# Mutating a minibinder against a PAAR domain-containing protein

The target was a PAAR domain-containing protein from Aquitalea.

Target sequence: MSRYAIRQHDSLTGGGEVLDVIPDGPVVEGIGLSFVGGKAKCFRCGQVGTIVADGPRGSVGGLNGYTVALNNDLVMCHCPVPPRLLHSSTAWQVD

Starting binder: NPAGAAAAEADRPVSMDEFVDRIVRYLREDEGVDIPDEEAAKRIVRDYIEKKLPNVEYTERNARAIAQELAGKVERRMRALQ

Predicted complex (target, then binder):
């Protein structure tokens, strides 16, 4: 299945918002790409969680030490089942 | 915001040909990829853009990021040519 880069403000399963972007990183359709280890707000439990990689991806740490966050990556908040990131753009595909 | 001002300058788009040229330059100069056949590298980069990044803006910021992402793949493909 195709993996697409996550941008700031992209949502989570159950609702949420990606908060962080790669410093000086790529900009896709006017919005910066987010990264593994960045923050996302989960609307279900109300916590700011951390993006955790799940599944195959392109480079690891190749973007000035950052790894781009992809659709279906996890957010470690307080939910019993961690929510997953939902992409809104397909302009930056990784594998 | 310095990031905002830098984003405006880095987001100024160029032609596809210039974009590919910049990516190959970054691959060699910044990523240290050995490129014995520059025309082959340009074809590899163009093919990647067309297949994986069809709607990416051709900006300096994106060229730099693409070079970082592609460095391993291009290095492997250059080695396979020899």
């Amino acid at each position: 299945m195709s993996r697409y880069a996550i941008r700031q403000h992209d949502s989570l399963t159950g609702g949420g918002e990606v908060l962080d972007v790669i410093p000086d990183g790529p900009v896709v359709e006017g919005i910066g790409l987010s990264f593994v280890g960045g923050k996302a707000k989960c609307f279900r439990c109300g916590q700011v969680g951390t993006i955790v990689a799940d599944g195959p991806r392109g480079s690891v740490g190749g973007l000035n030490g950052y790894t781009v966050a992809l659709n279906n990556d996890l957010v470690m908040c307080h939910c019993p089942v961690p929510p997953r990131l939902l992409h809104s753009s397909t302009a930056w595909q990784v594998d | 915001n310095p990031a905002g001002a830098a984003a405006a300058e880095a987001d100024r788009p160029v032609s596809m040909d210039e974009f590919v040229d910049r990516i190959v330059r970054y691959l060699r100069e910044d990523e240290g990829v050995d490129i014995p056949d520059e025309e082959a590298a340009k074809r590899i980069v163009r093919d990647y853009i067309e297949k994986k990044l069809p709607n990416v803006e051709y900006t300096e910021r994106n060229a730099r990021a693409i070079a970082q992402e592609l460095a391993g793949k291009v290095e492997r493909r250059m080695r396979a040519l020899q």

All structures and outcomes described here were computed with a structural model and remain unverified by experiment.

## Trial 1: L53->M

The binder's loop residue L53, which rested against target W92, was changed to methionine. The predicted effect was positive, and the mutation was kept. M53 still lay against W92, while binder R61 lost a hydrogen bond to the backbone of target G25 and binder E69 stopped packing against target S59. These contacts did not explain the gain, though flexible methionine may have fitted the indole ring better.

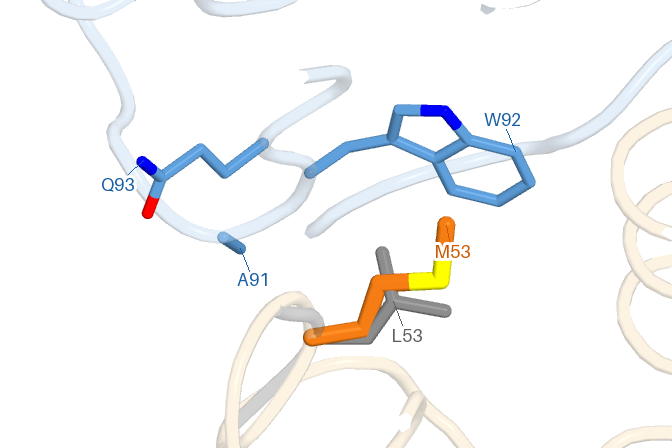
L53->M near target A91, W92 and Q93, with the old side chain gray, the new one orange and target residues blue. In every panel, a dashed line is a polar contact in that particular model; the text counts only contacts that most of the models share.

## Trial 2: N62->L

In binder helix 4, N62 touched target P26 and hydrogen-bonded to the backbone of target V27. With leucine there, the variant came out far behind the best design so far in the prediction. It could not be placed reliably on the target, perhaps because leucine, though similar in size, has no polar group to make that bond.

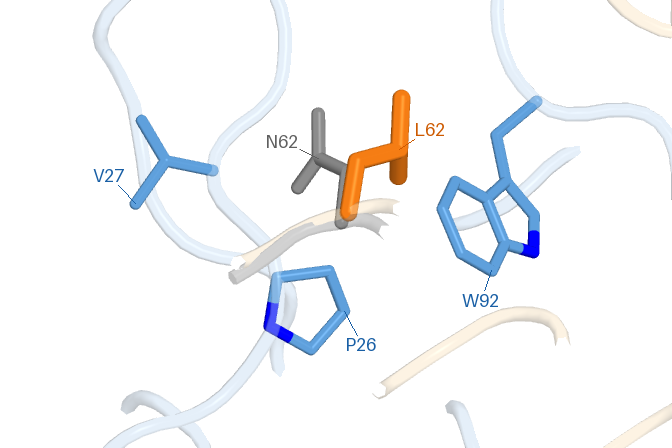
N62->L overlaid on the earlier pose, with target P26, V27 and W92.

## Trial 3: N62->Q

Glutamine replaced the same binder asparagine, beside target P26 and V27. This variant was predicted to bind much more weakly. No dependable binding arrangement emerged, suggesting that an amide was not enough: the extra methylene probably put it out of register with the target backbone.

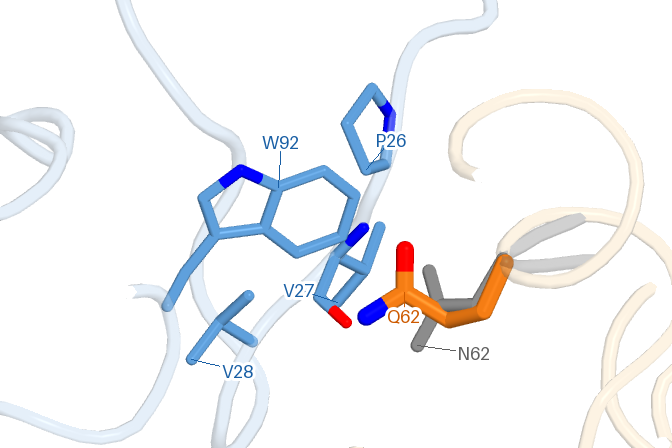
N62->Q overlaid on the earlier pose, with target P26, V27, V28 and W92.

## Trial 4: K51->L

K51, in binder helix 3, only grazed target Q93 and was mutated to leucine. The predicted effect was negative. L51 made the same marginal contact, so the cost may have come from leaving a hydrophobic side chain with little to bury itself against.

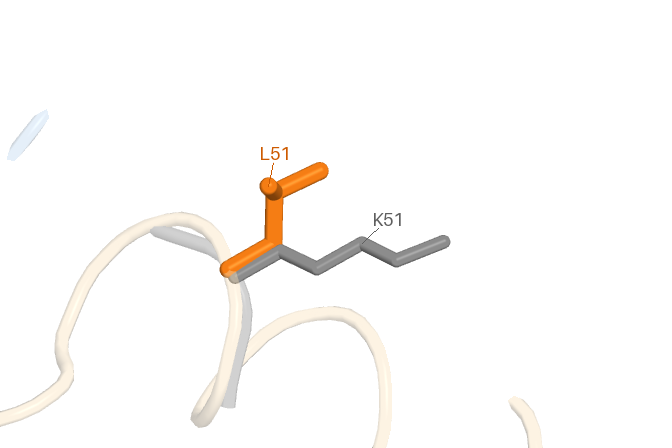
K51->L, with no target residue near enough to be drawn.

## Trial 5: N55->D

Aspartate replaced N55, a binder loop residue that brushed target A91. The variant came out behind in the prediction. D55 touched A91 just as lightly, leaving the result unexplained by contacts.

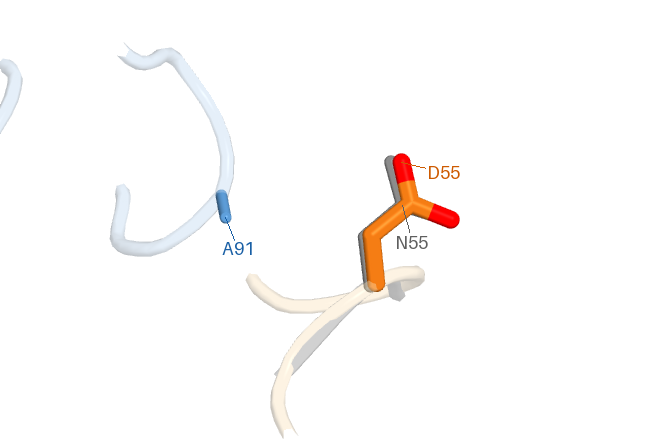
N55->D beside target A91.

## Trial 6: K73->V

K73, in binder helix 4, had no persistent target contact in the best design so far. Changing it to valine had a negative predicted effect. V73 made no lasting contact either, and binder E69 lost its hydrogen bond to the backbone of target S59. Beta-branched valine suits helices poorly and may have unsettled the preceding turn.

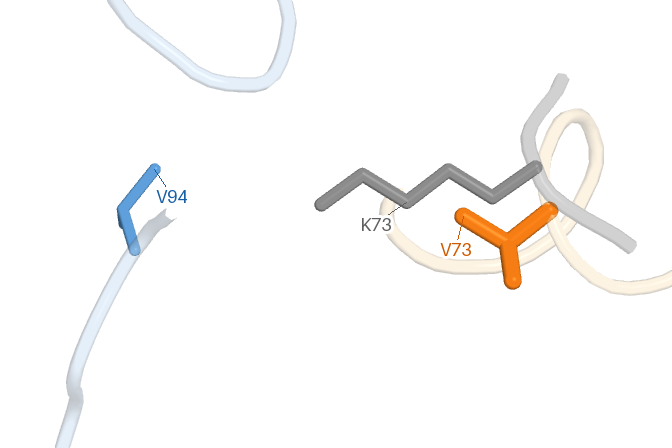
K73->V near target V94.

## Trial 7: N55->L

Binder N55, in glancing contact with target A91, was next changed to leucine. Weaker binding was predicted, and the variant's position on the target was uncertain. Since aspartate had also fallen behind, the loop may have preferred asparagine's neutral polarity or its tolerance of unusual backbone angles.

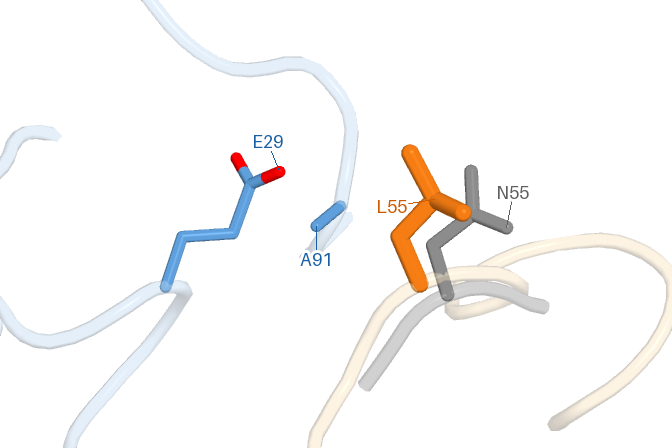
N55->L with target E29 and A91.

## Trial 8: E69->M

Methionine replaced E69 in binder helix 4, where glutamate had touched target L63 and hydrogen-bonded to the backbone and side chain of target S59. The variant came out ahead in the prediction and became the best design so far.

M69 packed against target V60 and W92, and its backbone hydrogen-bonded to that of target G61. Binder Y48 gained contact with V60 and hydrogen bonds to the target backbone at Q93 and D95, although binder Q68 lost contact with L63. A flexible nonpolar side chain probably suited these hydrophobic surroundings better than a carboxylate, which is costly to remove from water.

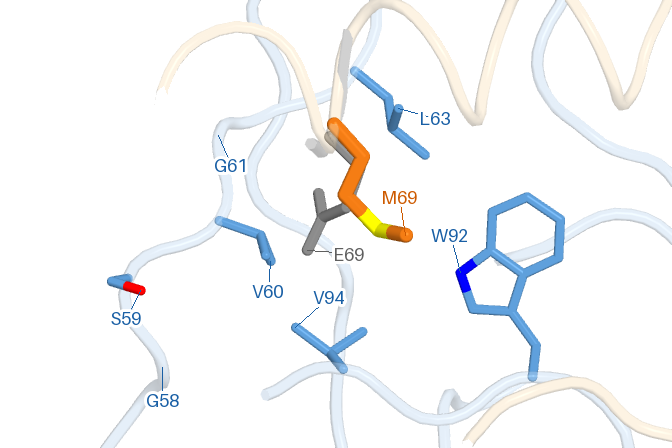
E69->M among target S59, V60, G61, L63 and W92.

## Trial 9: N62->F

Binder N62, still bonded to the backbone of target V27 and now touching target W92, was changed to phenylalanine. The predicted effect was strongly negative. The model found no convincing complex. The ring could not supply the hydrogen bond and may also have crowded the site.

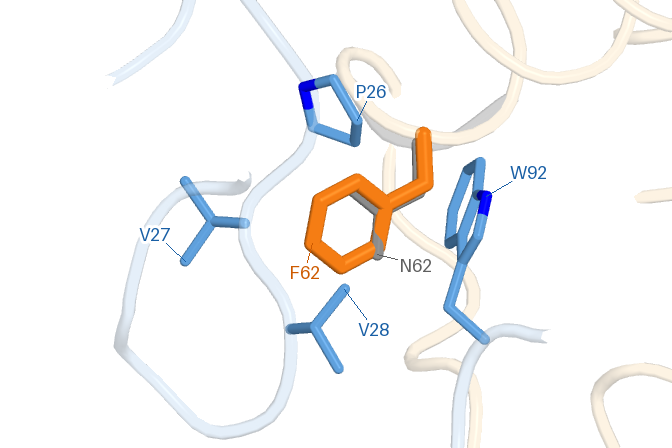
N62->F superimposed on the earlier pose, with target P26, V27, V28 and W92.

## Trial 10: Q68->R

Q68, in binder helix 4, hydrogen-bonded to both the backbone and the side chain of target N64. With arginine in its place, the design was predicted to bind much more weakly. R68 kept only the side-chain bond, while binder M69 gained contact with target L63. Glutamine's shorter amide, able to both donate and accept hydrogen bonds, probably matched N64 better.

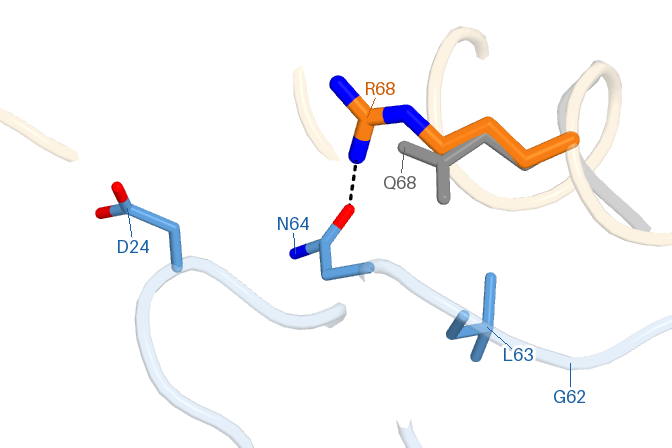
Q68->R with target D24, G62, L63 and N64.

## Trial 11: M53->W

Binder M53, lying against target W92, was enlarged to tryptophan. This design fell behind in the prediction. W53 retained the contact, binder Q68 and M69 gained packing against target L63, and M69 also reached target V94. However, binder Y48 lost its contact with target V60 and its bonds to the target backbone at Q93 and D95. The bulky ring may have shifted the binder, favoring helix 4 at the expense of helix 3.

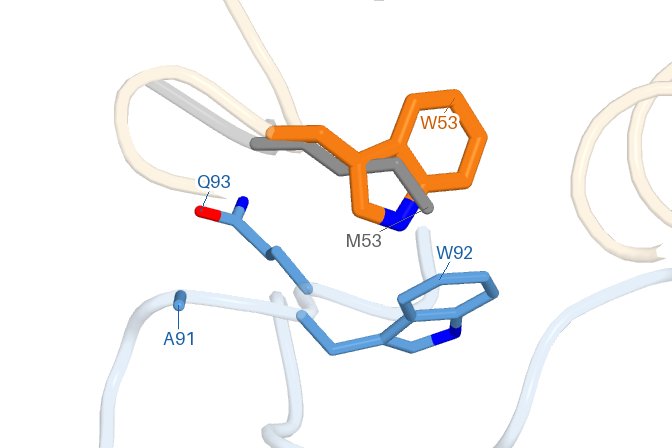
M53->W beside target A91, W92 and Q93.

## Trial 12: E57->K

Lysine reversed the charge of E57, a binder loop residue in faint contact with target E29. The prediction put the variant far behind, with no reliable placement on the target. A positive charge near E29 might have seemed attractive, and the sparse original contact did not explain so large a loss.

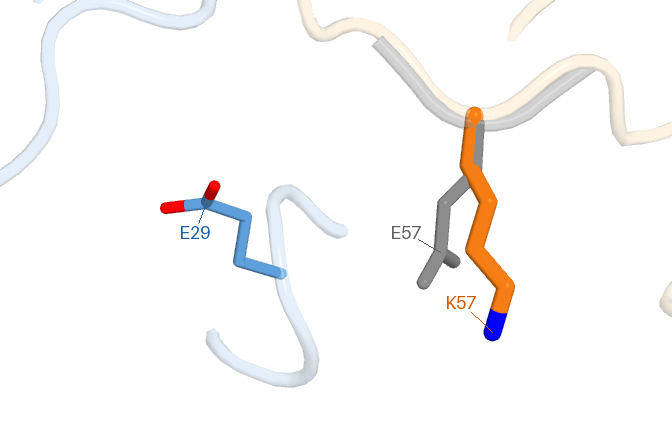
E57->K overlaid on the earlier pose, with target E29.

## Trial 13: K52->N

K52, in binder helix 3, was shortened to asparagine. The lysine had packed against target S2 and Q93, hydrogen-bonded to S2, formed a salt bridge with target D95 and shared a backbone-to-backbone hydrogen bond with Q93. The variant was predicted to bind much more tightly, and the mutation was carried forward.

N52 kept only the packing and backbone bond with Q93. Binder K51 now formed a salt bridge with D95, binder E57 reached target V28, and binder Q68 regained target L63. Meanwhile, binder Y48 lost its bond to the Q93 backbone, and binder K73 lost a salt bridge it had been making with D95. The shorter side chain may have let neighboring residues settle more favorably.

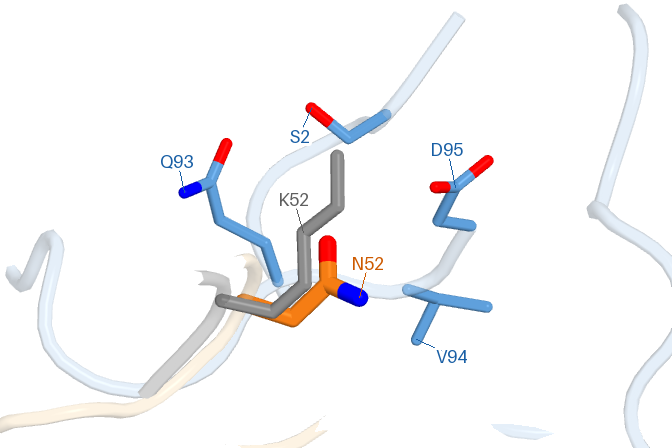
K52->N with target S2, Q93, V94 and D95.

## Trial 14: I66->F

Phenylalanine replaced I66, which sat against target W92 from binder helix 4. The predicted effect was large and negative. F66 still touched W92, but binder N62 no longer did, and binder Y48 lost its hold on target D95. New contacts from binder N52 to D95 and from binder K73 to target S59 did not compensate. The larger ring probably disturbed the fit around W92.

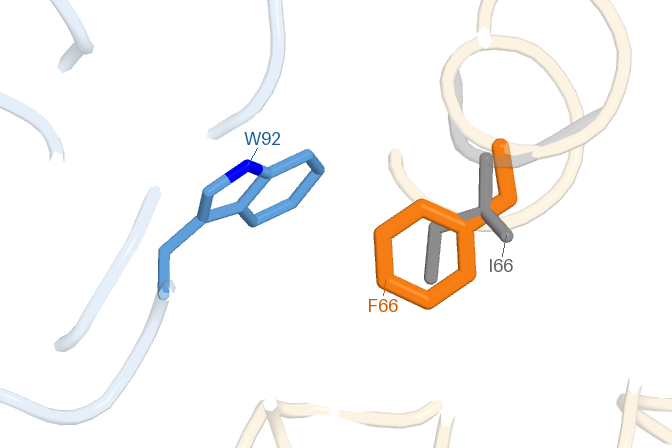
I66->F beside target W92.

## Trial 15: E57->H

By now, binder E57 packed against target V28 and hydrogen-bonded to the backbone of target E29. Substituting histidine was predicted to weaken binding. H57 held no consistent contact with the target. Together with the lysine result, this suggested that glutamate's reach and hydrogen-bond acceptors suited this target loop.

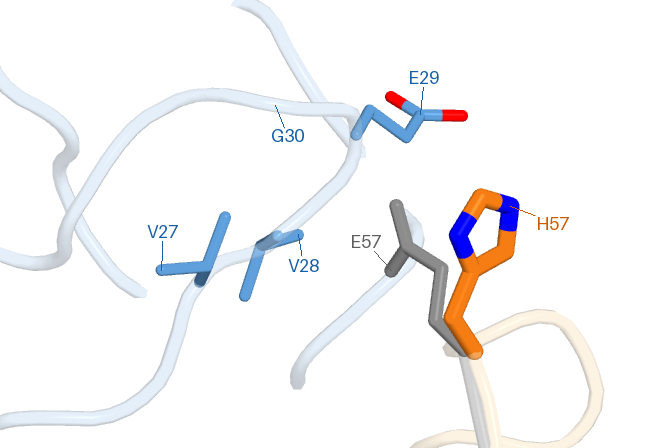
E57->H near target V27, V28, E29 and G30.

## Trial 16: R76->M

R76, in binder helix 4, hydrogen-bonded to the backbone of target S59 and was changed to methionine. The prediction was essentially unchanged, and arginine was retained. M76 had no lasting target contact, so the bond probably contributed little.

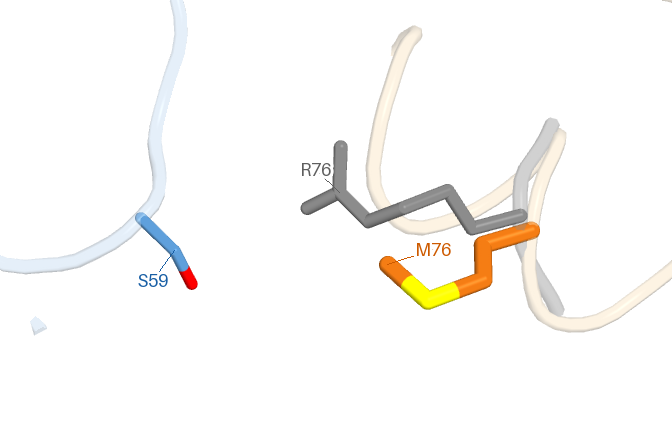
R76->M near target S59.

## Trial 17: N62->Y

Tyrosine was tried at binder N62, which touched target P26 and W92 and bonded to the backbone of target V27. Much weaker binding was predicted. As with leucine, glutamine and phenylalanine, no well-defined complex resulted. The site apparently needed both a short side chain and a precisely placed polar group.

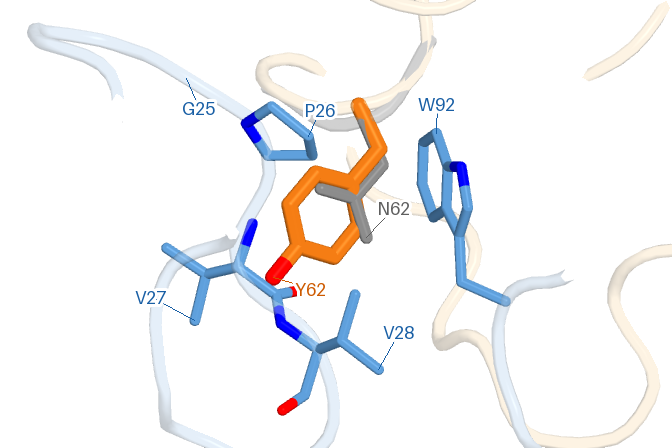
N62->Y superimposed on the earlier pose, with target G25, P26, V27, V28 and W92.

## Trial 18: Y48->W

Y48, in binder helix 3, lay against target V60 and D95 and hydrogen-bonded to the D95 backbone. With tryptophan there, the design came out behind in the prediction. W48 kept only the V60 contact, probably because the indole could not stand in for tyrosine's hydroxyl group.

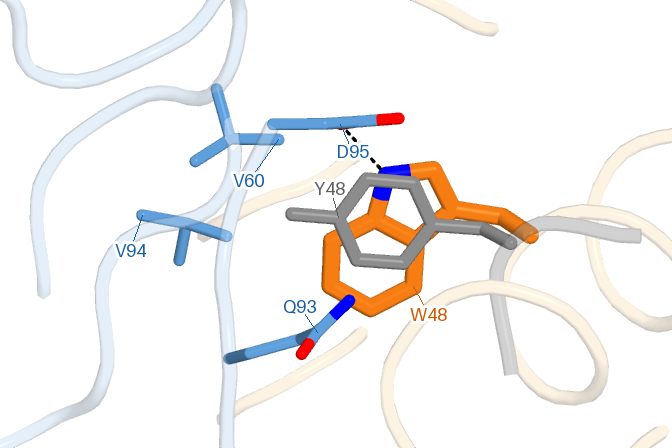
Y48->W with target V60, Q93, V94 and D95.

## The final design

The best design overall combined L53->M, E69->M and K52->N. It was predicted to bind much more tightly than the starting binder, with a confidently modelled interface.

Final binder: NPAGAAAAEADRPVSMDEFVDRIVRYLREDEGVDIPDEEAAKRIVRDYIEKNMPNVEYTERNARAIAQMLAGKVERRMRALQ

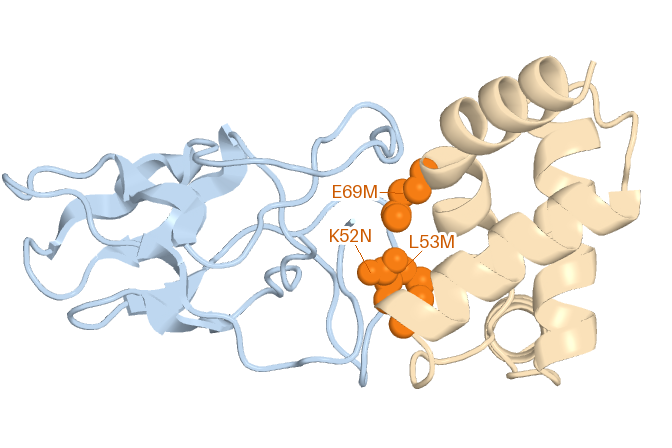
The final complex, with the target pale blue, the binder pale orange and the mutated side chains N52, M53 and M69 as orange spheres.

## What the predictions favored

The target offered a surface of loops, and the predictions favored covering its W92 with medium-sized nonpolar side chains: binder M53, V56, I66 and M69. M69 also reached target V60 and L63, while binder A65 lay against target P26 and L63. The aromatic replacements tried at binder positions 53 and 66 were disfavored.

Around this core, the predictions favored polar side chains that reached the target backbone: binder N62 to target V27, Q68 to target N64, E57 to target E29 and Y48 to target D95. Binder R61 bonded similarly to target G25 but was never mutated. Short, neutral asparagine was strongly preferred to lysine at binder position 52.

The changes most to avoid in the binder were replacing N62, enlarging I66 to phenylalanine, and introducing lysine at 57 or arginine at 68. Even binder K51, N55 and K73, which had little target contact when tested, were best left unchanged in the predictions.